The target was the LtfC/p132/Gp6 beta-sandwich domain-containing protein from Nocardia.

Target sequence: MTSTEPLIPPPATRTLPVSLDSDLVVDFRNRNPDDHTQFIDYPAGVTGVLTIYQDLKTASTERITAEGIPSGYHCVIKVPASDLNAVKAGTLWSFRLAYPDTDFVDGTYDKAVVNGEIVRSDGRAS

Starting minibinder sequence: MIKVKKSPSDPFEYTITMPEEDAHLFEDILEELLEEHDDDDGVVIVRQKLKNGIVEFTVFFIKL

Co-folded model of the target and the binder:
């Protein structure tokens, strides 16, 4: 028996809108795969991590990292406007889920969910 | 007035704008979008408050 499907699906690629002086509030919802009109709670102990990467053409290694602790089927990530006002359009971002899993040495299984580029909904370059 | 706009560049992304007093209707609109995207197991909702009492939801569908 053979399979042509990848063992781990690649993350989705989506843009994340930011705007001057606007806090970013993102709700990552867990959808029930057996009933597409319903959401289903995240498993206990899951955390969500959103990362906005710095401009790769500089020597900076700083990143904006924001965590969310799921409540029911919601994983809400909040990033204050002050952290976002200097972020350039085209800056990379990602979101991952960390599942508790004692089979891993670090105690978690990390799943890359979505990544992409920041878009400025205010039309600014930064 | 509630406006629903599908992204011209991304078939899995929608922008929904409405007066803030109508924000309770967002979940009904989302339910209709869920019907159209029944193979995806994740939904991401970005909420932004715009000028003049308008709220904007950016919705995109992903696989978890």
């Amino acid at each position: 028996m053979t399979s042509t499907e990848p063992l781990i699906p690649p993350p989705a690629t989506r843009t994340l809108p930011v705007s001057l002086d606007s806090d970013l509030v993102v709700d990552f919802r867990n959808r029930n795969p057996d009933d597409h009109t319903q959401f289903i709670d995240y498993p206990a102990g899951v955390t969500g991590v959103l990362t906005i990467y710095q401009d790769l053409k500089t020597a900076s290694t700083e990143r904006i990292t924001a965590e969310g602790i799921p409540s029911g089927y919601h994983c809400v990530i909040k990033v204050p406007a002050s952290d976002l006002n200097a972020v350039k359009a085209g800056t990379l971002w990602s979101f991952r889920l960390a599942y508790p899993d004692t089979d891993f040495v670090d105690g978690t299984y990390d799943k890359a969910v979505v990544n992409g580029e920041i878009v400025r909904s205010d039309g600014r370059a930064s | 007035m509630i406006k629903v706009k599908k992204s011209p560049s991304d078939p899995f992304e929608y922008t929904i704008t409405m007066p803030e007093e109508d924000a309770h209707l967002f979940e009904d609109i989302l339910e209709e979008l869920l019907e159209e995207h029944d193979d995806d197991d994740g939904v991401v909702i970005v909420r932004q408050k715009l000028k003049n009492g308008i709220v904007e939801f950016t919705v995109f569908f992903i696989k978890l």

Binding was never measured; all structures and outcomes described here were computed predictions.

In the first trial, L34F/E35S probably left recognition of the target intact, according to the model. Both swaps lay in the binder's first helix. F34 rested against target R31, T37 and F39 as the leucine had, though without its backbone hydrogen bond to R31, and position 35 remained peripheral. The larger ring brought no evident advantage, and the starting design remained the template.

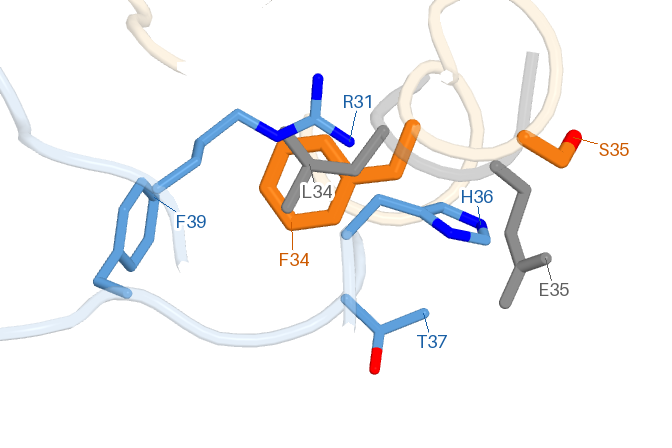
L34F/E35S near target R31, H36, T37 and F39, with old side chains gray, new ones orange and target residues blue. Each close-up shows one of several predicted models, with close polar atoms joined by dashes; a bond that most other predictions lack is treated as absent in the text.

Q48L, in the binder's third strand, was predicted to enhance affinity. The glutamine had only grazed the target, whereas leucine packed against target P17, V18 and L24, a nonpolar patch that presumably suited a hydrocarbon side chain better than an amide. Nearby, binder V46 reached target L16, and binder K49 and E56 formed hydrogen bonds to target S22 and S121, respectively. This variant became the template.

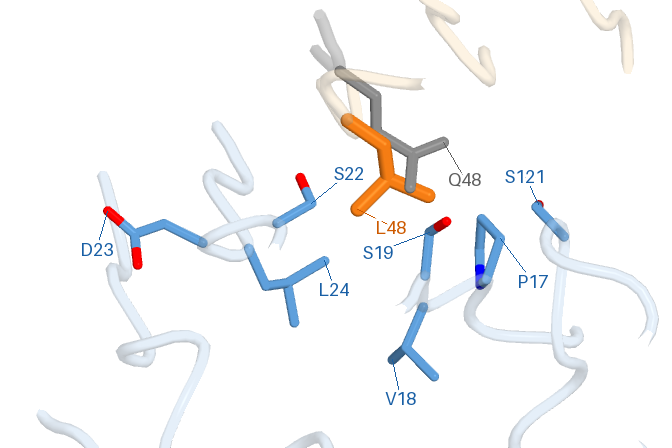
Q48L with target P17, V18, S19, L24 and neighbouring residues.

For V43W/I45L/F61Y, binding was expected to be far weaker than the template's. Binder positions 43 and 45 kept their backbone pairing with the target strand, but W43 lost the valine's packing on target R31 and F39, and L45 leaned on target D27 instead of R29. Y61, in the fourth strand, also left target R31. Tryptophan may have been too bulky, although no swap could be blamed individually.

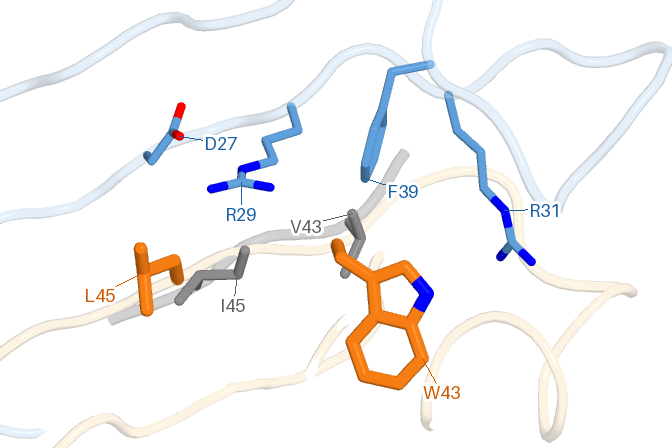
V43W and I45L with target D27, R29, R31 and F39.

Introducing F12K/I45V/F60I was a predicted setback. K12, in a binder loop, placed a positive charge near target R14, and I60 no longer reached target W93 as the fourth-strand phenylalanine had. V45 preserved the isoleucine's contacts. Charge repulsion and a less well filled interface were both plausible causes, and the template was retained.

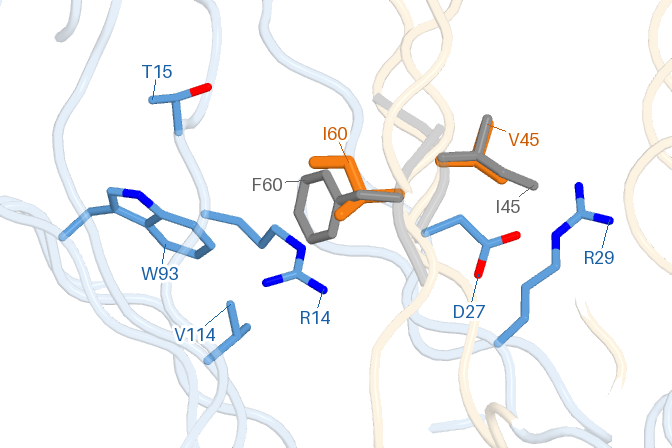
I45V and F60I with target R14, D27, R29, W93 and neighbouring residues.

L48Q/E56Q also weakened modelled binding. The restored glutamine touched target P17 and hydrogen-bonded to S121, but gave up the leucine's packing on V18 and L24. In the binder's fourth strand, Q56 lost the glutamate's hydrogen bond to target S121. A polar contact from position 48 apparently could not make up for these losses.

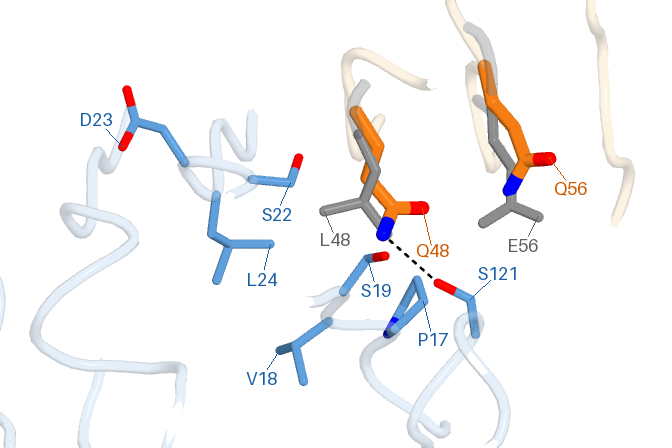
L48Q/E56Q with target P17, V18, L24, S121 and neighbouring residues.

The model suggested that D41L/F61S left recognition essentially unchanged. In the loop before the binder's third strand, L41 kept the backbone hydrogen bond with target R31 and added packing on P33. S61 lost the ring's contact with target R31 but kept its backbone bond to R14. Main-chain bonds can survive very different side chains, which may explain the tolerance. Neither swap was carried forward.

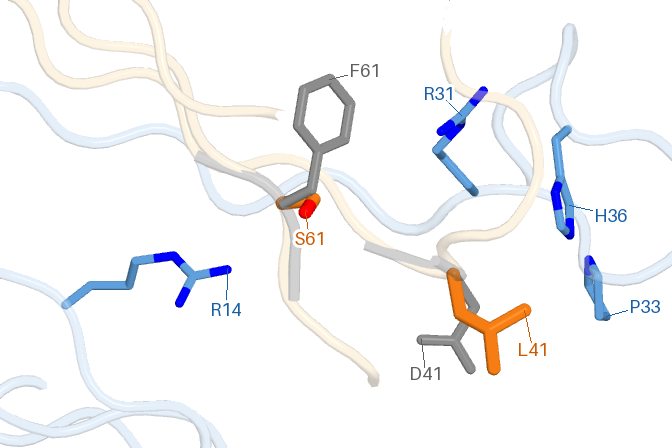
D41L/F61S with target R14, R31, P33 and H36.

D10Y/V44M was classed as affinity-enhancing in the prediction. Y10, in a binder loop, gave up a salt bridge with target R14 and found no steady partner. In the third strand, valine had touched only target F28, while the longer, flexible methionine reached V26, F28 and W93. Better filling of this hydrophobic site was the likelier explanation, though it was not isolated. Both swaps entered the template.

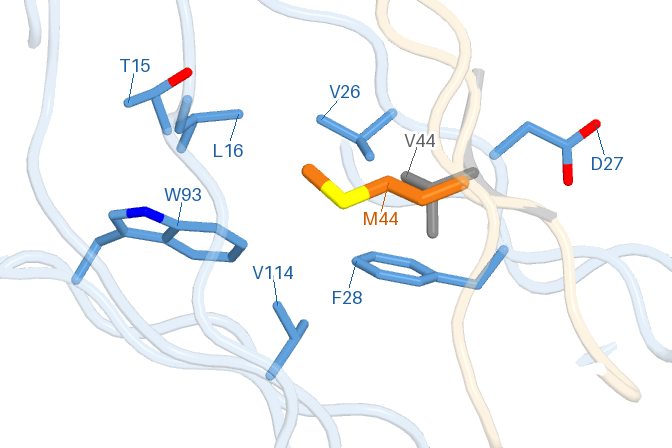
V44M with target V26, F28, W93 and neighbouring residues.

We would expect D38S/G42Q/I45Q to bind far more weakly than the template, and the model could not place it reliably on the target. In the template, the loop residue D38 had made a backbone hydrogen bond to target H36, G42 had skimmed R29 and R31, and I45 had packed on R29. Replacing glycine and a β-branched residue might have disturbed the third strand, but there were no dependable new contacts to interpret.

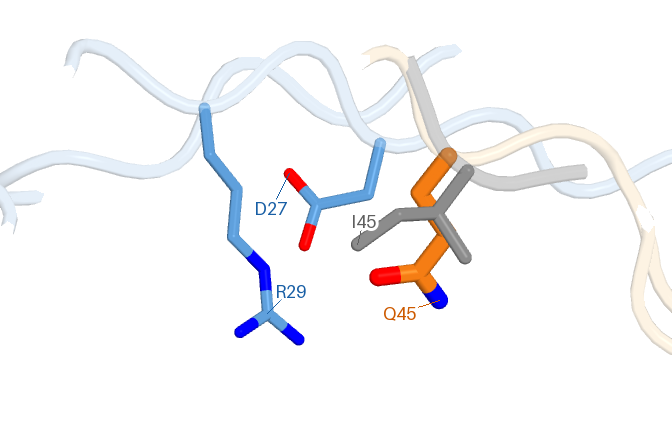
I45Q, laid onto the earlier design's pose, with target D27 and R29.

E35I/M44F/R47I proved a setback for predicted binding. F44 kept the methionine's partners and added target R14 and V114, while I47 added packing on target V25 to its backbone bond. However, I35 drew back from target T37, and binder L64 lost target N30 and Y42. The added contacts did not explain the outcome; the rigid ring may have fitted less comfortably than methionine.

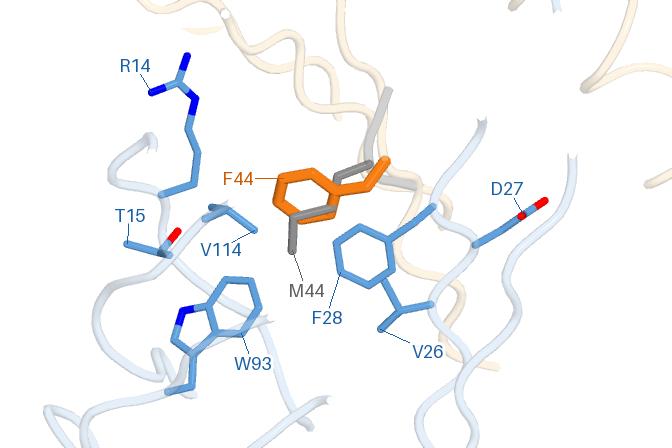
M44F with target R14, V26, F28, W93, V114 and neighbouring residues.

L64Q, at the binder's C terminus, greatly weakened computed binding. Leucine had packed against target N30, Y42 and V113 and made a backbone hydrogen bond to K111, whereas glutamine retained only the contact with V113. Because this swap stood alone, it suggested that the terminal residue was a hydrophobic anchor for which a polar side chain of similar size was a poor substitute.

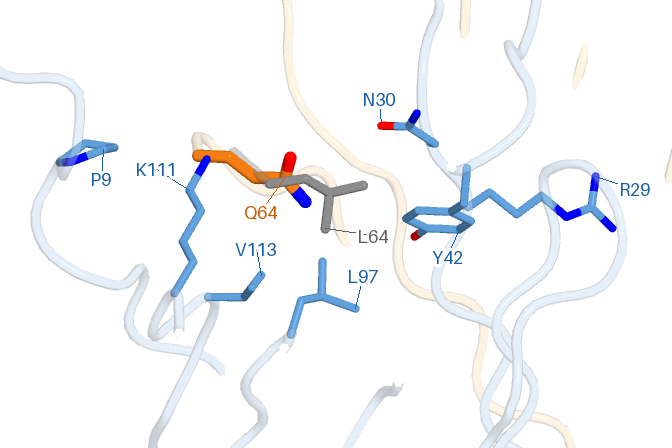
L64Q with target N30, Y42, K111, V113 and neighbouring residues.

According to the model, E35D/I45L probably impaired recognition. The shorter D35 in the binder's helix only brushed target T37. L45 maintained the backbone pairing and packed on target D27 as well as R29. These small differences hardly accounted for the decline, although leucine's lower preference for β-strands could have contributed.

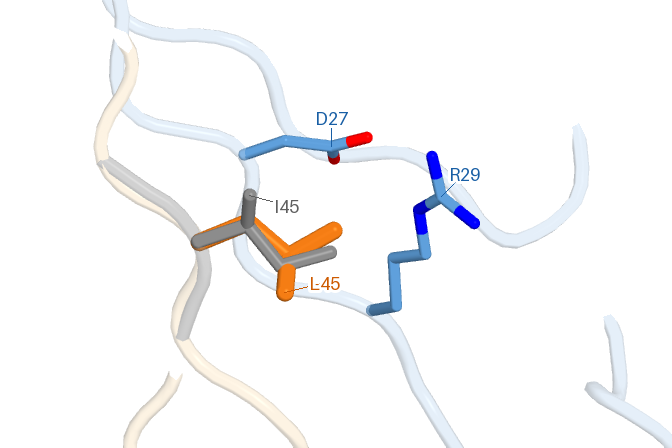
I45L with target D27 and R29.

The prediction marked D40F/R47E/E56K as affinity-reducing. The loop residue F40 made backbone hydrogen bonds to target R31 and H36, E47 stayed paired with V25, and K56 still bonded to S121. Elsewhere, binder L34, F61 and I62 lost packing on target T37, R31 and R14, respectively. The two charge reversals may have acted indirectly, but the local contacts offered no clear cause.

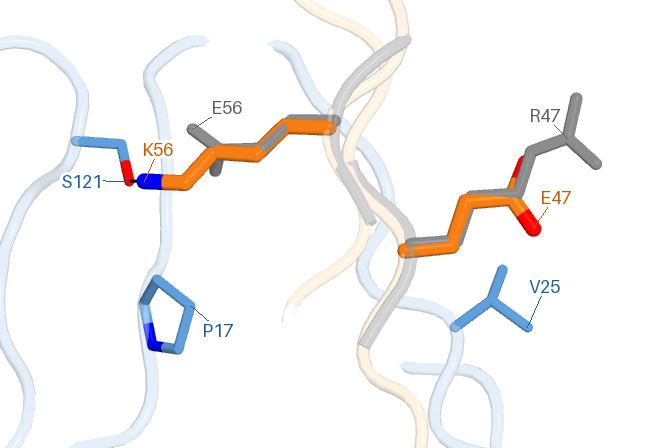
R47E and E56K with target P17, V25 and S121.

For E13D/D38Q/N52G, all in binder loops, the expected binding was stronger than the template's. Q38 kept the backbone hydrogen bond to target H36, and its longer, neutral side chain also packed on H36 and T37. Neither D13 nor G52 touched the target steadily. Q38 thus offered the most visible explanation, although glycine might have eased a turn. All three swaps were carried into the template.

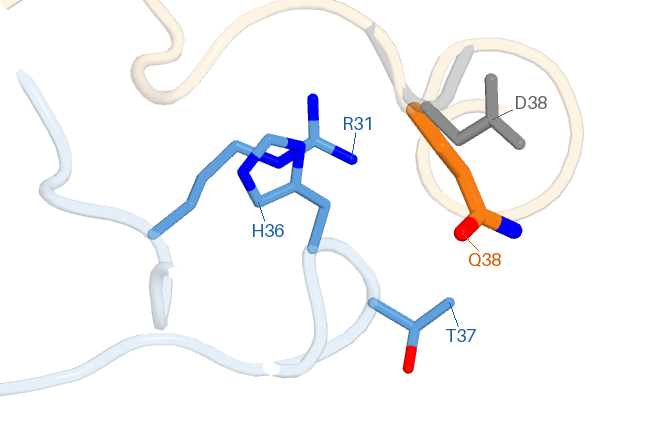
D38Q with target R31, H36 and T37.

L48Q, now introduced alone, was a predicted setback. Glutamine again traded packing on target V18 and L24 for a hydrogen bond to S121, and binder V46, K49 and E56 lost the contacts they had gained with leucine. This reversal supported the inference that a hydrophobic residue at position 48 seated the surrounding part of the binder.

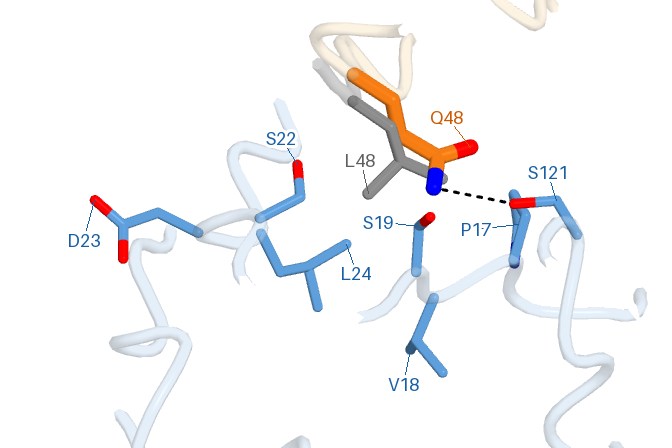
L48Q with target P17, V18, S22, L24, S121 and neighbouring residues.

D41S/L50K had no appreciable effect on modelled binding. Like aspartate and leucine before it, S41 held the backbone bond with target R31. K50, in the third strand, turned a glancing contact into hydrogen bonding with target S121, but binder Q38, I62 and L64 each lost some packing. Gains and losses may have cancelled, and the template stood.

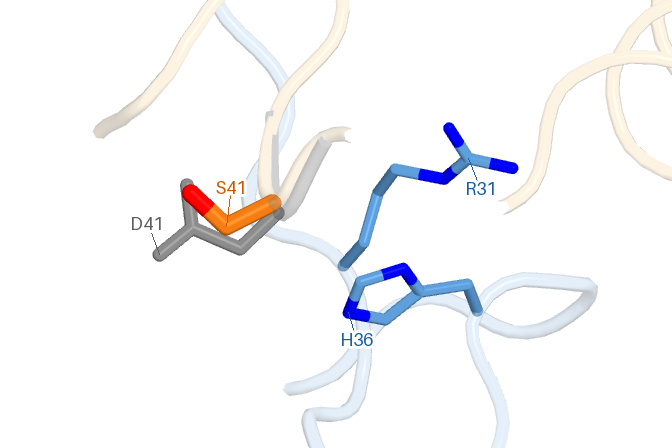
D41S with target R31 and H36.

By the model's account, K49P/E56Q/L64Y probably impaired recognition severely. Y64 kept the leucine's contacts and added hydrogen bonds to target Y42 and the R29 backbone. However, P49 lost the backbone bond to target S22, Q56 scarcely reached S121, and binder V46 and L48 lost target L16 and V18, respectively. Proline lacks a backbone NH and may have distorted the third strand, so tyrosine's own effect remained unresolved.

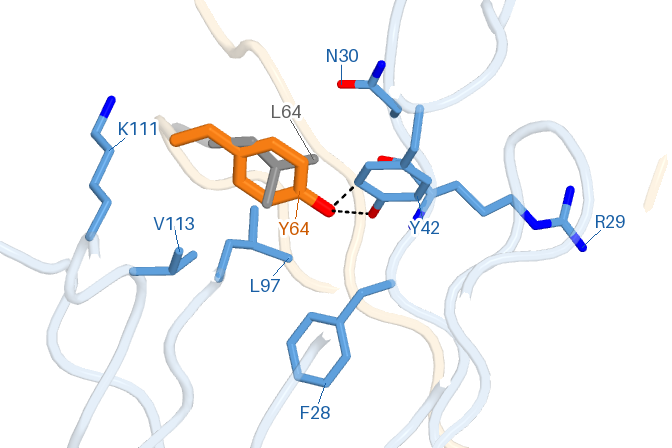
L64Y with target R29, N30, Y42, L97, V113 and neighbouring residues.

The best design carried D10Y/E13D/D38Q/V44M/Q48L/N52G and was predicted to bind far better than the start, with a confidently modelled interface.

Final sequence: MIKVKKSPSYPFDYTITMPEEDAHLFEDILEELLEEHQDDDGVMIVRLKLKGGIVEFTVFFIKL

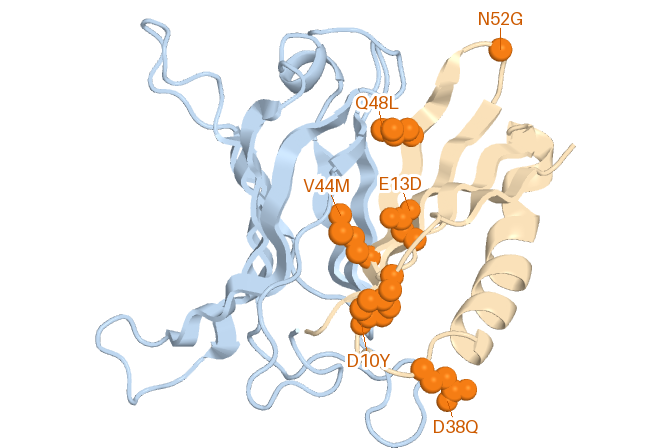
The final complex, with the target pale blue, the binder pale orange and side chains differing from the start as orange spheres.

Overall, the predictions favored a binder strand that paired through positions 43, 45 and 47 with target R29, D27 and V25 and carried well-fitting hydrophobic side chains. The clearest preferences were for leucine at binder position 48, against target P17, V18 and L24, and at position 64, against target N30, Y42, L97 and V113. Grouped swaps gave more tentative support to flexible methionine at 44, glutamine at 38 and β-branched V43 and I45. Binder positions 41 and 61 contributed backbone bonds and appeared tolerant of different side chains.

The predictions argued against glutamine at binder position 48 or 64 and, less certainly, against large aromatics at 43 or 44, proline within the pairing strand and a positive charge beside target R14. Extra contacts alone did not ensure better predicted binding.